Scientist: The target is the carbohydrate diacid transcriptional activator CdaR from Clostridium chromiireducens.

Target sequence: MSMSTTNDLYKINLLTLVHPYIKKLIKFDDQNKTELFKTLKTYLENNRNANDTSIQLNIHRSTFFYRYNKIQGLLDISLGNNNNLFKLELSFKILDYNTLTKSKL

Starting minibinder: NLSKKKVKELKKKVKNAKTKEDFEEALDLMFEAVYGEISEEYAEEIKGMSKKELKKLGKAWIKLAELLADKGMPDEELKKVFKKIQ

Predicted starting complex, target first:
Amino acid sequence: MSMSTTNDLYKINLLTLVHPYIKKLIKFDDQNKTELFKTLKTYLENNRNANDTSIQLNIHRSTFFYRYNKIQGLLDISLGNNNNLFKLELSFKILDYNTLTKSKL
Amino acid sequence: NLSKKKVKELKKKVKNAKTKEDFEEALDLMFEAVYGEISEEYAEEIKGMSKKELKKLGKAWIKLAELLADKGMPDEELKKVFKKIQ
């Protein structure tokens, strides 16, 4: 409590800087037991390469494209649009930092 | 793309904010400047925050927006900004 309390009193919640698209994916995955968030994150980490993403996730390419299209439909966006990708990349970088710092105890 | 001129304008708006509604307006504009769109979901989220929390969030947005306008998203600089924000 004491160490946590000091950090909590000064901390800003970085999740308030994250674009709602990412929060929507997380909520959908939780409710539907899907992996759309992980699939999108891995896709961006692999320089938007479908083959490399499928290999890293250990899934077939058809499964990747099903999820890719599902993400686009759920968010009502094109993943070929650089402005949409910027929003997602910034948000994932915020989440990576926030997750790392919260797992440190 | 986020311009340095726009960030300077929004920084001034955050610094001059006095009421909760002033901060809410400034933060909605900051979100739009960074993400390129208005979000009703974001606007609803910040309405639930206190004026003190909104002021802290405004300072966080300024630090992030200044980096984005100056250098984009280099990983090491982002980590430094996130550390200062958090």

All structures and outcomes here are computed, and none has been tested by experiment.

The first mutant is Y35F, in the binder's second helix. Tyr35 lies against the target's His19, Lys87 and Leu90, and hydrogen-bonds to Ser91 and the backbone of Leu17 and His19. What happens?

Colleague: It is predicted to bind worse. Phe35 keeps the packing but loses the hydrogen bonds. The ring fits, so the likely cost is the missing hydroxyl, which leaves polar target groups without a partner.

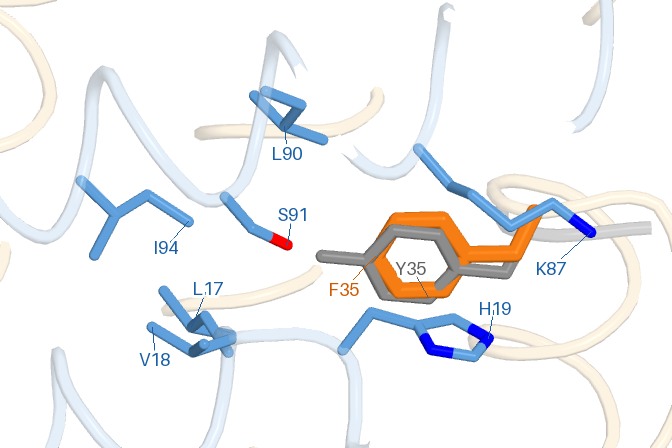
Y35F near the target's Leu17, His19, Lys87, Leu90 and Ser91, with the old side chain gray, the new one orange and target residues blue. Here and below, any dashes link polar atoms that lie close in one sampled model; a bond that most other predictions lack is treated as absent in the text.

Scientist: What about I85V, in the fifth helix? Ile85 touches the target's Ile12 and Leu14.

Colleague: Predicted binding is essentially unchanged, so Ile85 stays. The shorter valine reaches only Leu14, while binder Ala60 picks up target Leu17. This hydrophobic contact seems to tolerate a small trim.

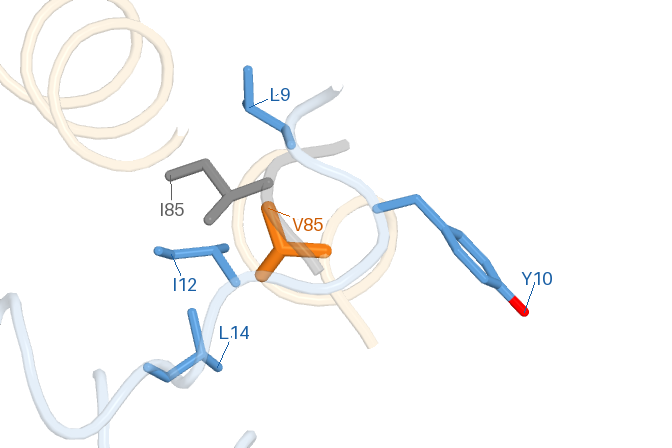
I85V near the target's Ile12 and Leu14, with the old binder laid onto the new pose.

Scientist: In the second helix, Val34 only grazes the target's Phe86 and Leu90. How does V34F fare?

Colleague: That swap is expected to reduce affinity. Phe34 does reach Leu90, but binder Tyr35 loses it, and binder Phe31 and Glu37 lose their packing and hydrogen bond with target His19. The bulky ring probably disturbs its neighbors.

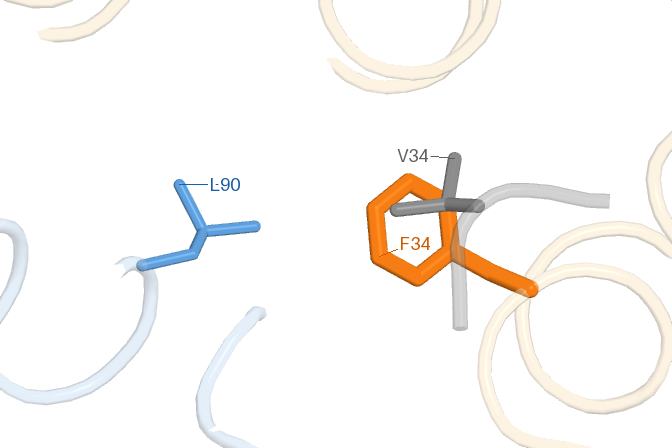
V34F beside the target's Leu90.

Scientist: Glu37, in the loop after that helix, hydrogen-bonds to target His19 and forms a salt bridge with Lys87. What does E37D do?

Colleague: This mutant is predicted to bind better and becomes the baseline. Asp37 keeps both interactions and also packs against Lys87. Being one carbon shorter, it may hold the same negative charge in place with less flexibility to give up.

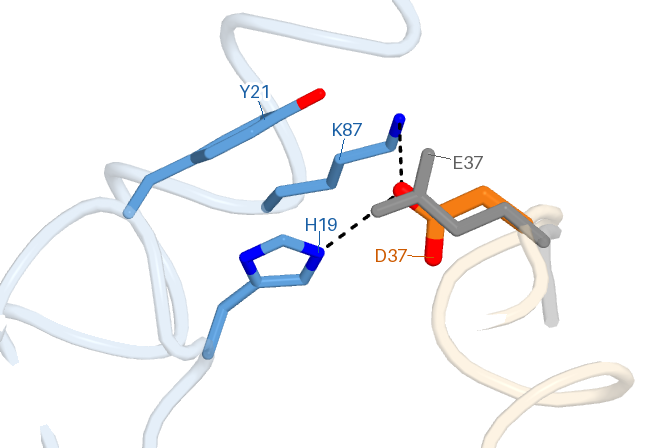
E37D with the target's His19, Tyr21 and Lys87.

Scientist: And V7I? Val7, in the first helix, has no lasting contact with the target.

Colleague: Predicted binding stays about level, and the swap is dropped. Isoleucine makes no steady contact either, as suits a similar side chain away from the interface.

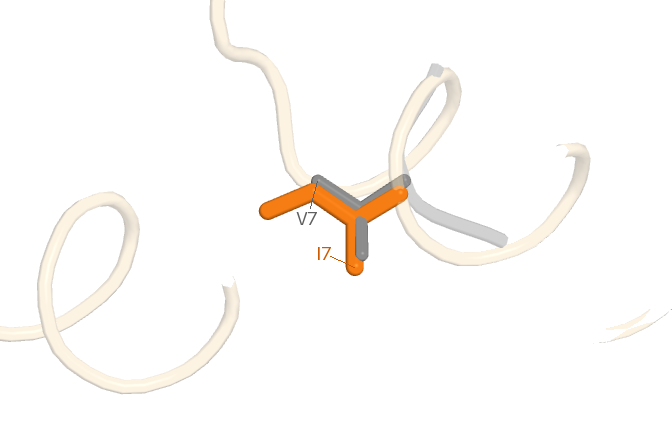
V7I, with no target residue near enough to draw.

Scientist: Next come L27G and M30G together, in the second helix. Neither Leu27 nor Met30 steadily touches the target.

Colleague: Predicted binding is improved, so both join Asp37 in the baseline. The glycines make no steady contact themselves. Elsewhere, binder Tyr42 gains a hydrogen bond to the backbone of target Thr16, and binder Leu68 loses target Leu90. Removing bulk may let the helices settle differently, but glycine usually destabilizes helices, and the contacts don't clearly explain the gain. Neither swap can be credited alone.

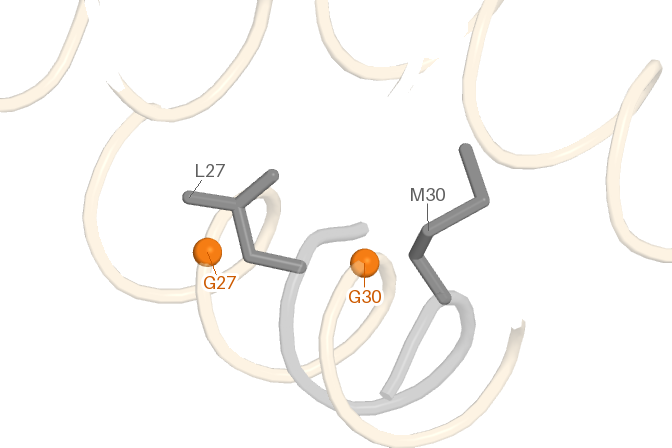
L27G and M30G, with no target residue close enough to show.

Scientist: What about D37Y with L68F? Asp37 pairs with the target's His19 and Lys87, and Leu68, in the fourth helix, rests on target Phe86.

Colleague: The pair is predicted to bind far worse. Tyr37 still hydrogen-bonds to His19 and packs against it, but has no charge for the Lys87 salt bridge. Phe68 makes no steady contact, binder Met73 also loses Phe86, and binder Tyr35 loses its bond to the His19 backbone. Both the lost charge and the disrupted packing could contribute.

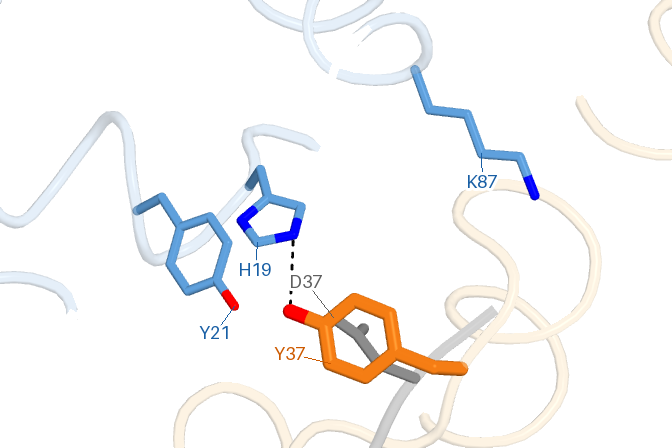
D37Y with the target's His19, Tyr21 and Lys87.

Scientist: Met49, in a binder loop, leans on target Thr16. How does M49K compare?

Colleague: It makes little predicted difference, so methionine stays. Lys49 also rests on Thr16, presumably because its long carbon chain can stand in for methionine's.

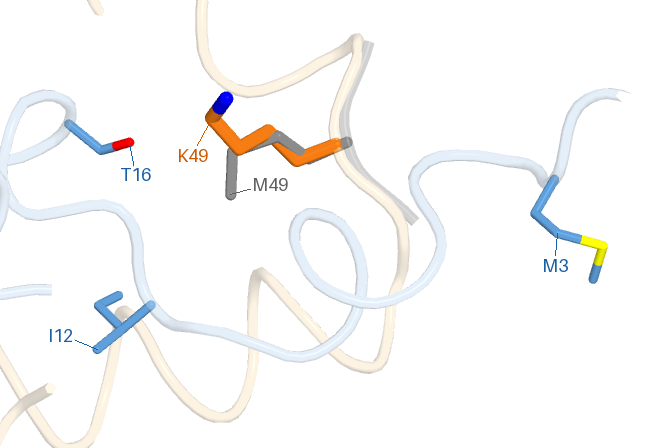
M49K near the target's Met3, Ile12 and Thr16.

Scientist: Now Y35L. Tyr35 still has its hydrogen bonds to the target's Leu17, His19 and Ser91, and its packing on His19, Lys87 and Leu90.

Colleague: This is computed to be strongly unfavorable. Leu35 touches only His19 and makes none of those hydrogen bonds. Binder Asp37 also loses its salt bridge, and binder Phe31 slips off His19. Taken with Y35F, this suggests that the ring fills the site and supports its neighbors while the hydroxyl anchors it.

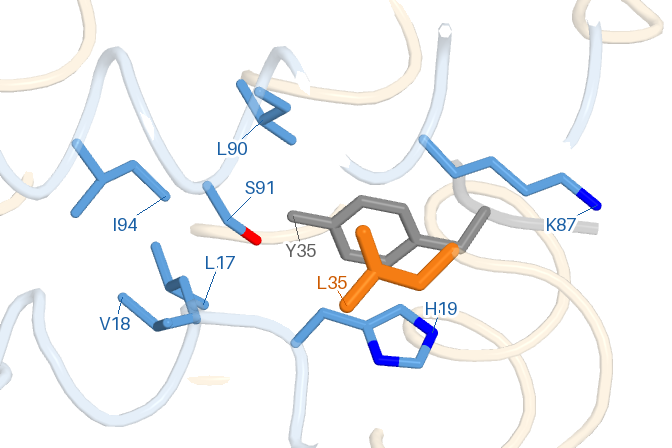
Y35L among the target's Leu17, His19, Lys87, Leu90 and Ser91.

Scientist: What about F31M with F82Y? Phe31, in the second helix, covers the target's His19 and Pro20. Phe82, in the fifth, sits against its Leu14, Lys93, Ile94 and Tyr97.

Colleague: Together they are expected to reduce affinity. Met31 keeps only Pro20. Tyr82 retains Leu14 and Tyr97, hydrogen-bonds to target Asn98 and touches Thr101, but leaves Lys93 and Ile94. The new polar contact may not repay the lost packing, though either swap could be responsible.

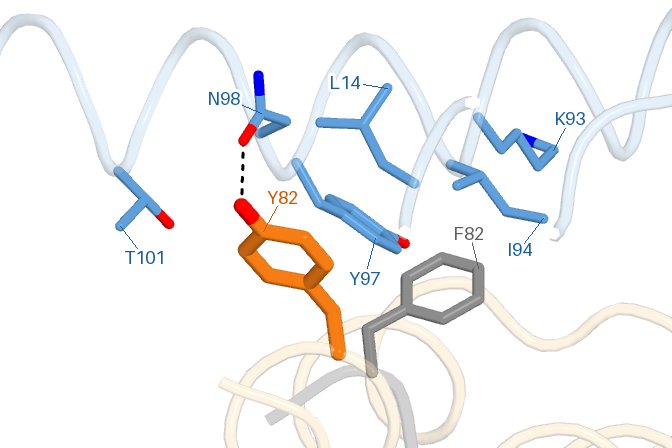
F82Y with the target's Leu14, Lys93, Ile94, Tyr97, Asn98 and Thr101.

Scientist: The next mutant combines K56R and K79M. Lys56, in the fourth helix, touches target Leu9, and Lys79, in the fifth, touches target Tyr97.

Colleague: Predicted binding is about the same, and neither is kept. Arg56 shifts to the target's Tyr10 and Lys11, hydrogen-bonding to the Tyr10 backbone, while Met79 stays on Tyr97. An extra hydrogen bond to a loop may gain little when water can satisfy it equally well.

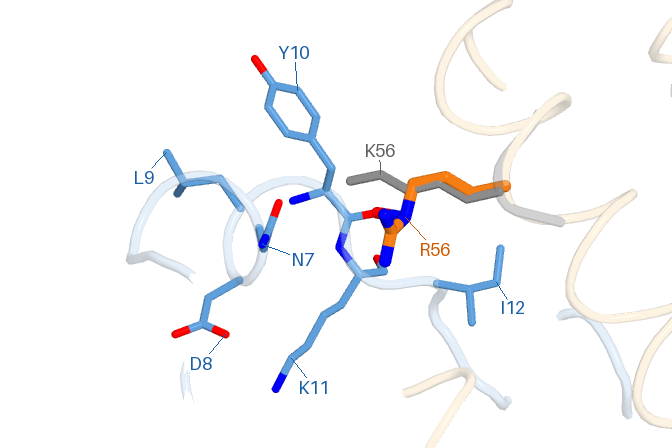
K56R beside the target's Leu9, Tyr10 and Lys11.

Scientist: And L57I with L64I, both in the fourth helix? Leu57 brushes the target's Ile12, Thr16 and Leu17, while Leu64 packs against its Leu90.

Colleague: The pair is computed to be roughly neutral, so the leucines remain. Ile57 settles against Ile12 and Thr16, but Ile64 only skims Leu17 and Leu90, and binder Tyr42 loses its bond to Thr16. The gains and losses may cancel.

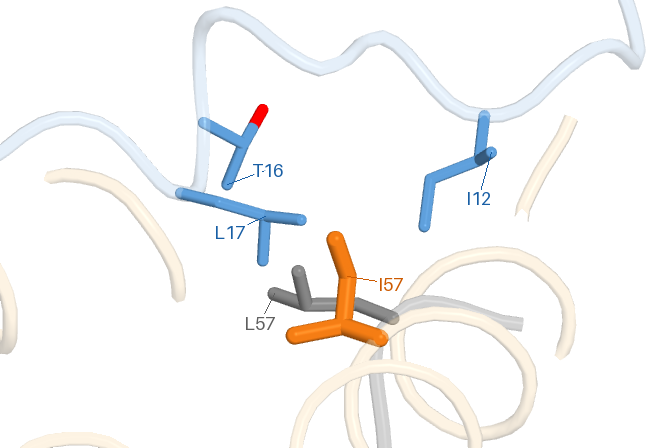
L57I near the target's Ile12, Thr16 and Leu17.

Scientist: What does F82A do alone? Phe82 contacts the target's Leu14, Lys93, Ile94 and Tyr97.

Colleague: Predicted binding is reduced. Ala82 retains only Tyr97, and although binder Ala60 and Leu78 find new contacts, they apparently don't compensate. A methyl group probably leaves this largely hydrophobic pocket underfilled.

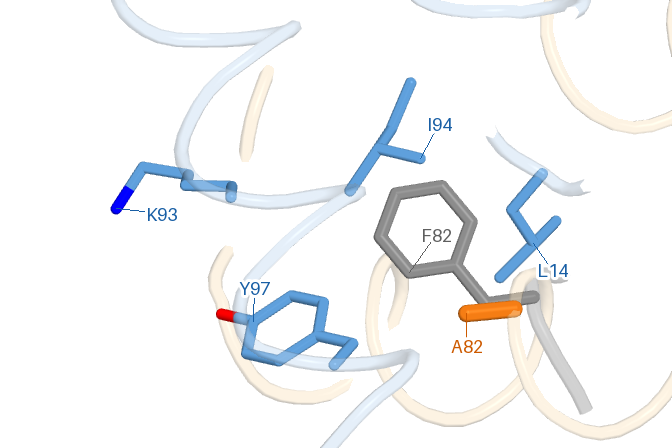
F82A with the target's Leu14, Lys93, Ile94 and Tyr97.

Scientist: Glu53, in the fourth helix, makes only glancing contact with target Ile12. What about E53N?

Colleague: No real change in affinity is expected, and Glu53 stays. Asn53 just brushes the target's Leu9, Lys11 and Ile12, so the negative charge seems to matter little here.

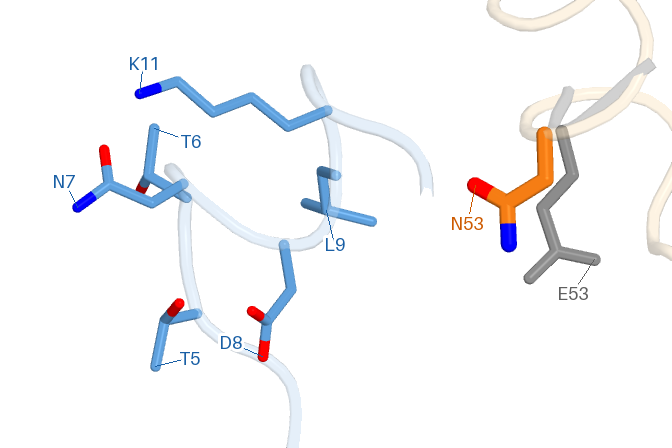
E53N near the target's Asp8, Leu9 and Lys11.

Scientist: Now E53D with F82R. Glu53 grazes target Ile12, and Phe82 occupies the pocket of Leu14, Lys93, Ile94 and Tyr97.

Colleague: That mutant is predicted to bind worse. Neither new residue holds a steady contact, the binder shifts on the target, and binder Leu64 and Met73 lose target Leu90. I suspect the arginine, since a positive charge suits a greasy pocket beside Lys93 poorly, but this pairing doesn't isolate it.

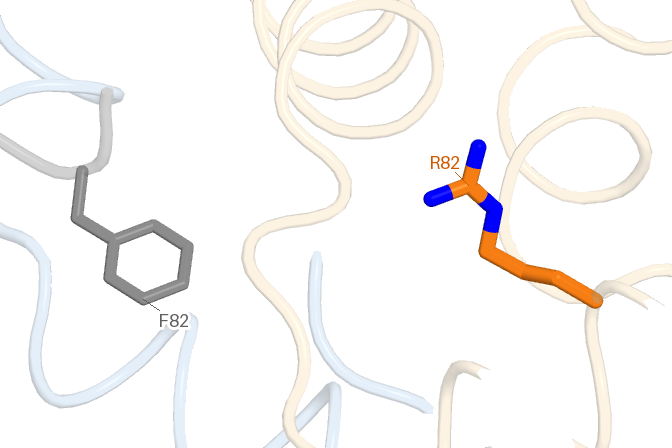
F82R, with the old binder laid onto the new pose and no target residue near enough to draw.

Scientist: How about S50R? Ser50 sits in a loop with no persistent target contact.

Colleague: Predicted binding hardly moves, so serine is retained. Arg50 finds no steady partner and probably faces solvent, though binder Leu57 now packs against target Ile12.

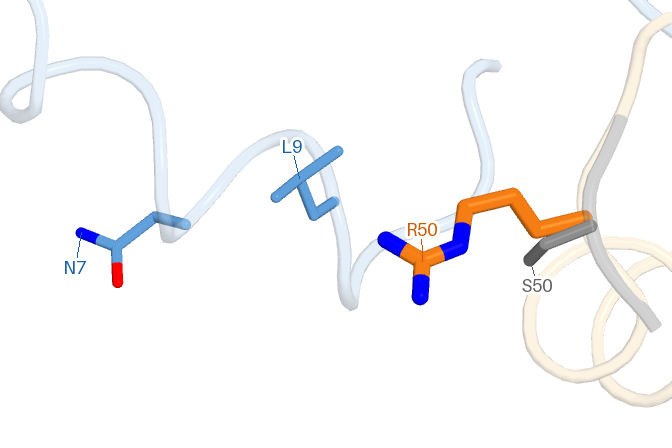
S50R near the target's Asn7 and Leu9.

Scientist: What about S39M with A60I? Ser39, in a loop, lightly touches target Pro20, and Ala60, in the fourth helix, lightly touches the target's Ile12 and Leu17.

Colleague: The combination is computed to be unfavorable. Met39 packs against His19 and Pro20, and Ile60 against Ile12 and Leu17. However, binder Tyr35 loses its bond to the His19 backbone, Leu64 loses target Leu90, and Phe82 loses target Lys93. One or both larger side chains may be nudging established contacts apart.

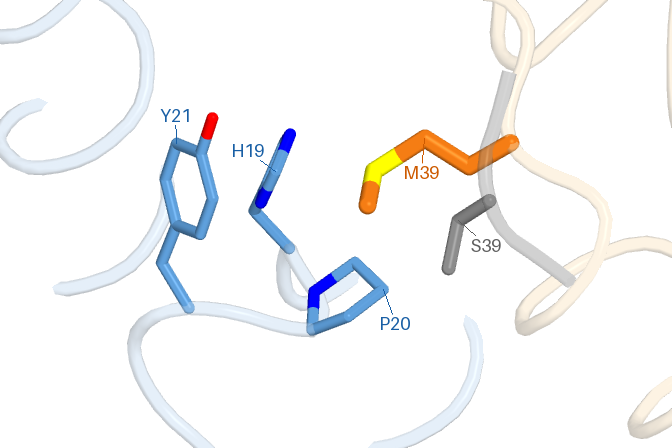
S39M beside the target's His19, Pro20 and Tyr21.

Scientist: And E53A, replacing the glutamate that skims target Ile12?

Colleague: Predicted binding is effectively unchanged, and the baseline stands. Ala53 has no steady target contact. As with asparagine, this suggests the glutamate contributes little.

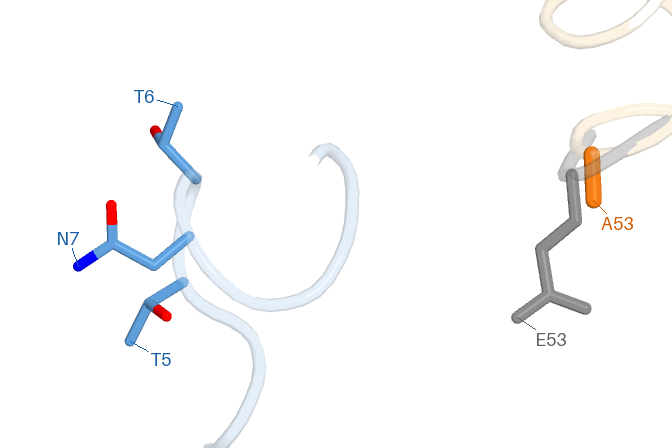
E53A near the target's Thr5, Thr6 and Asn7.

Scientist: Which design comes out best overall?

Colleague: The one carrying L27G, M30G and E37D, which is predicted to bind far better than the start: NLSKKKVKELKKKVKNAKTKEDFEEAGDLGFEAVYGDISEEYAEEIKGMSKKELKKLGKAWIKLAELLADKGMPDEELKKVFKKIQ

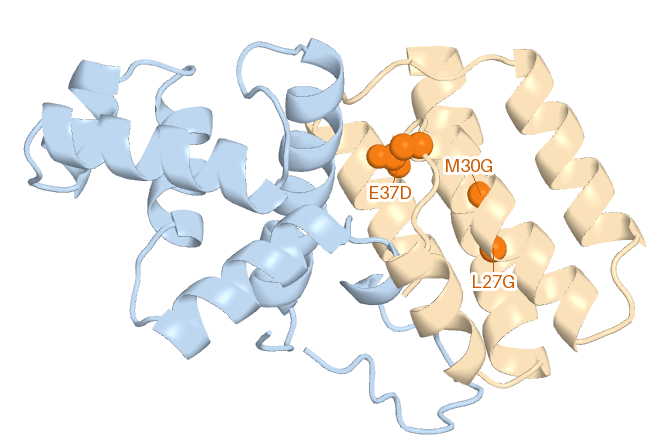
The final complex, with the target pale blue, the binder pale orange and side chains that differ from the start as orange spheres.

Scientist: So what does this target want from a binder?

Colleague: The predictions favor tyrosine at binder position 35, with its ring against the target's His19, Lys87 and Leu90 and its hydroxyl available to Ser91 and the nearby backbone. At 37 they favor a short acidic side chain linking His19 and Lys87. At 82 they favor phenylalanine, filling the pocket of Leu14, Lys93, Ile94 and Tyr97.

Around these, the modelled binder lays Phe31 on target His19 and Pro20, Trp61 on Leu17, and Leu64, Leu68 and Met73 across Phe86 and Leu90. Its Glu45 and Asp75 form salt bridges with target Lys23 and Lys93. The individual worth of these contacts is untested. Glycines at binder positions 27 and 30 are favored as a pair, for unclear reasons, while positions 7, 49, 50, 53 and 85 tolerate the single swaps tried.

The predictions argue against removing the hydroxyl or ring at 35, shrinking 82, or adding bulk at 34. Less certainly, since the swaps come in pairs, they disfavor losing the charge at 37, putting one at 82, or enlarging 39 and 60 together. New contacts seem not to pay when they disturb those around Tyr35 and Phe82.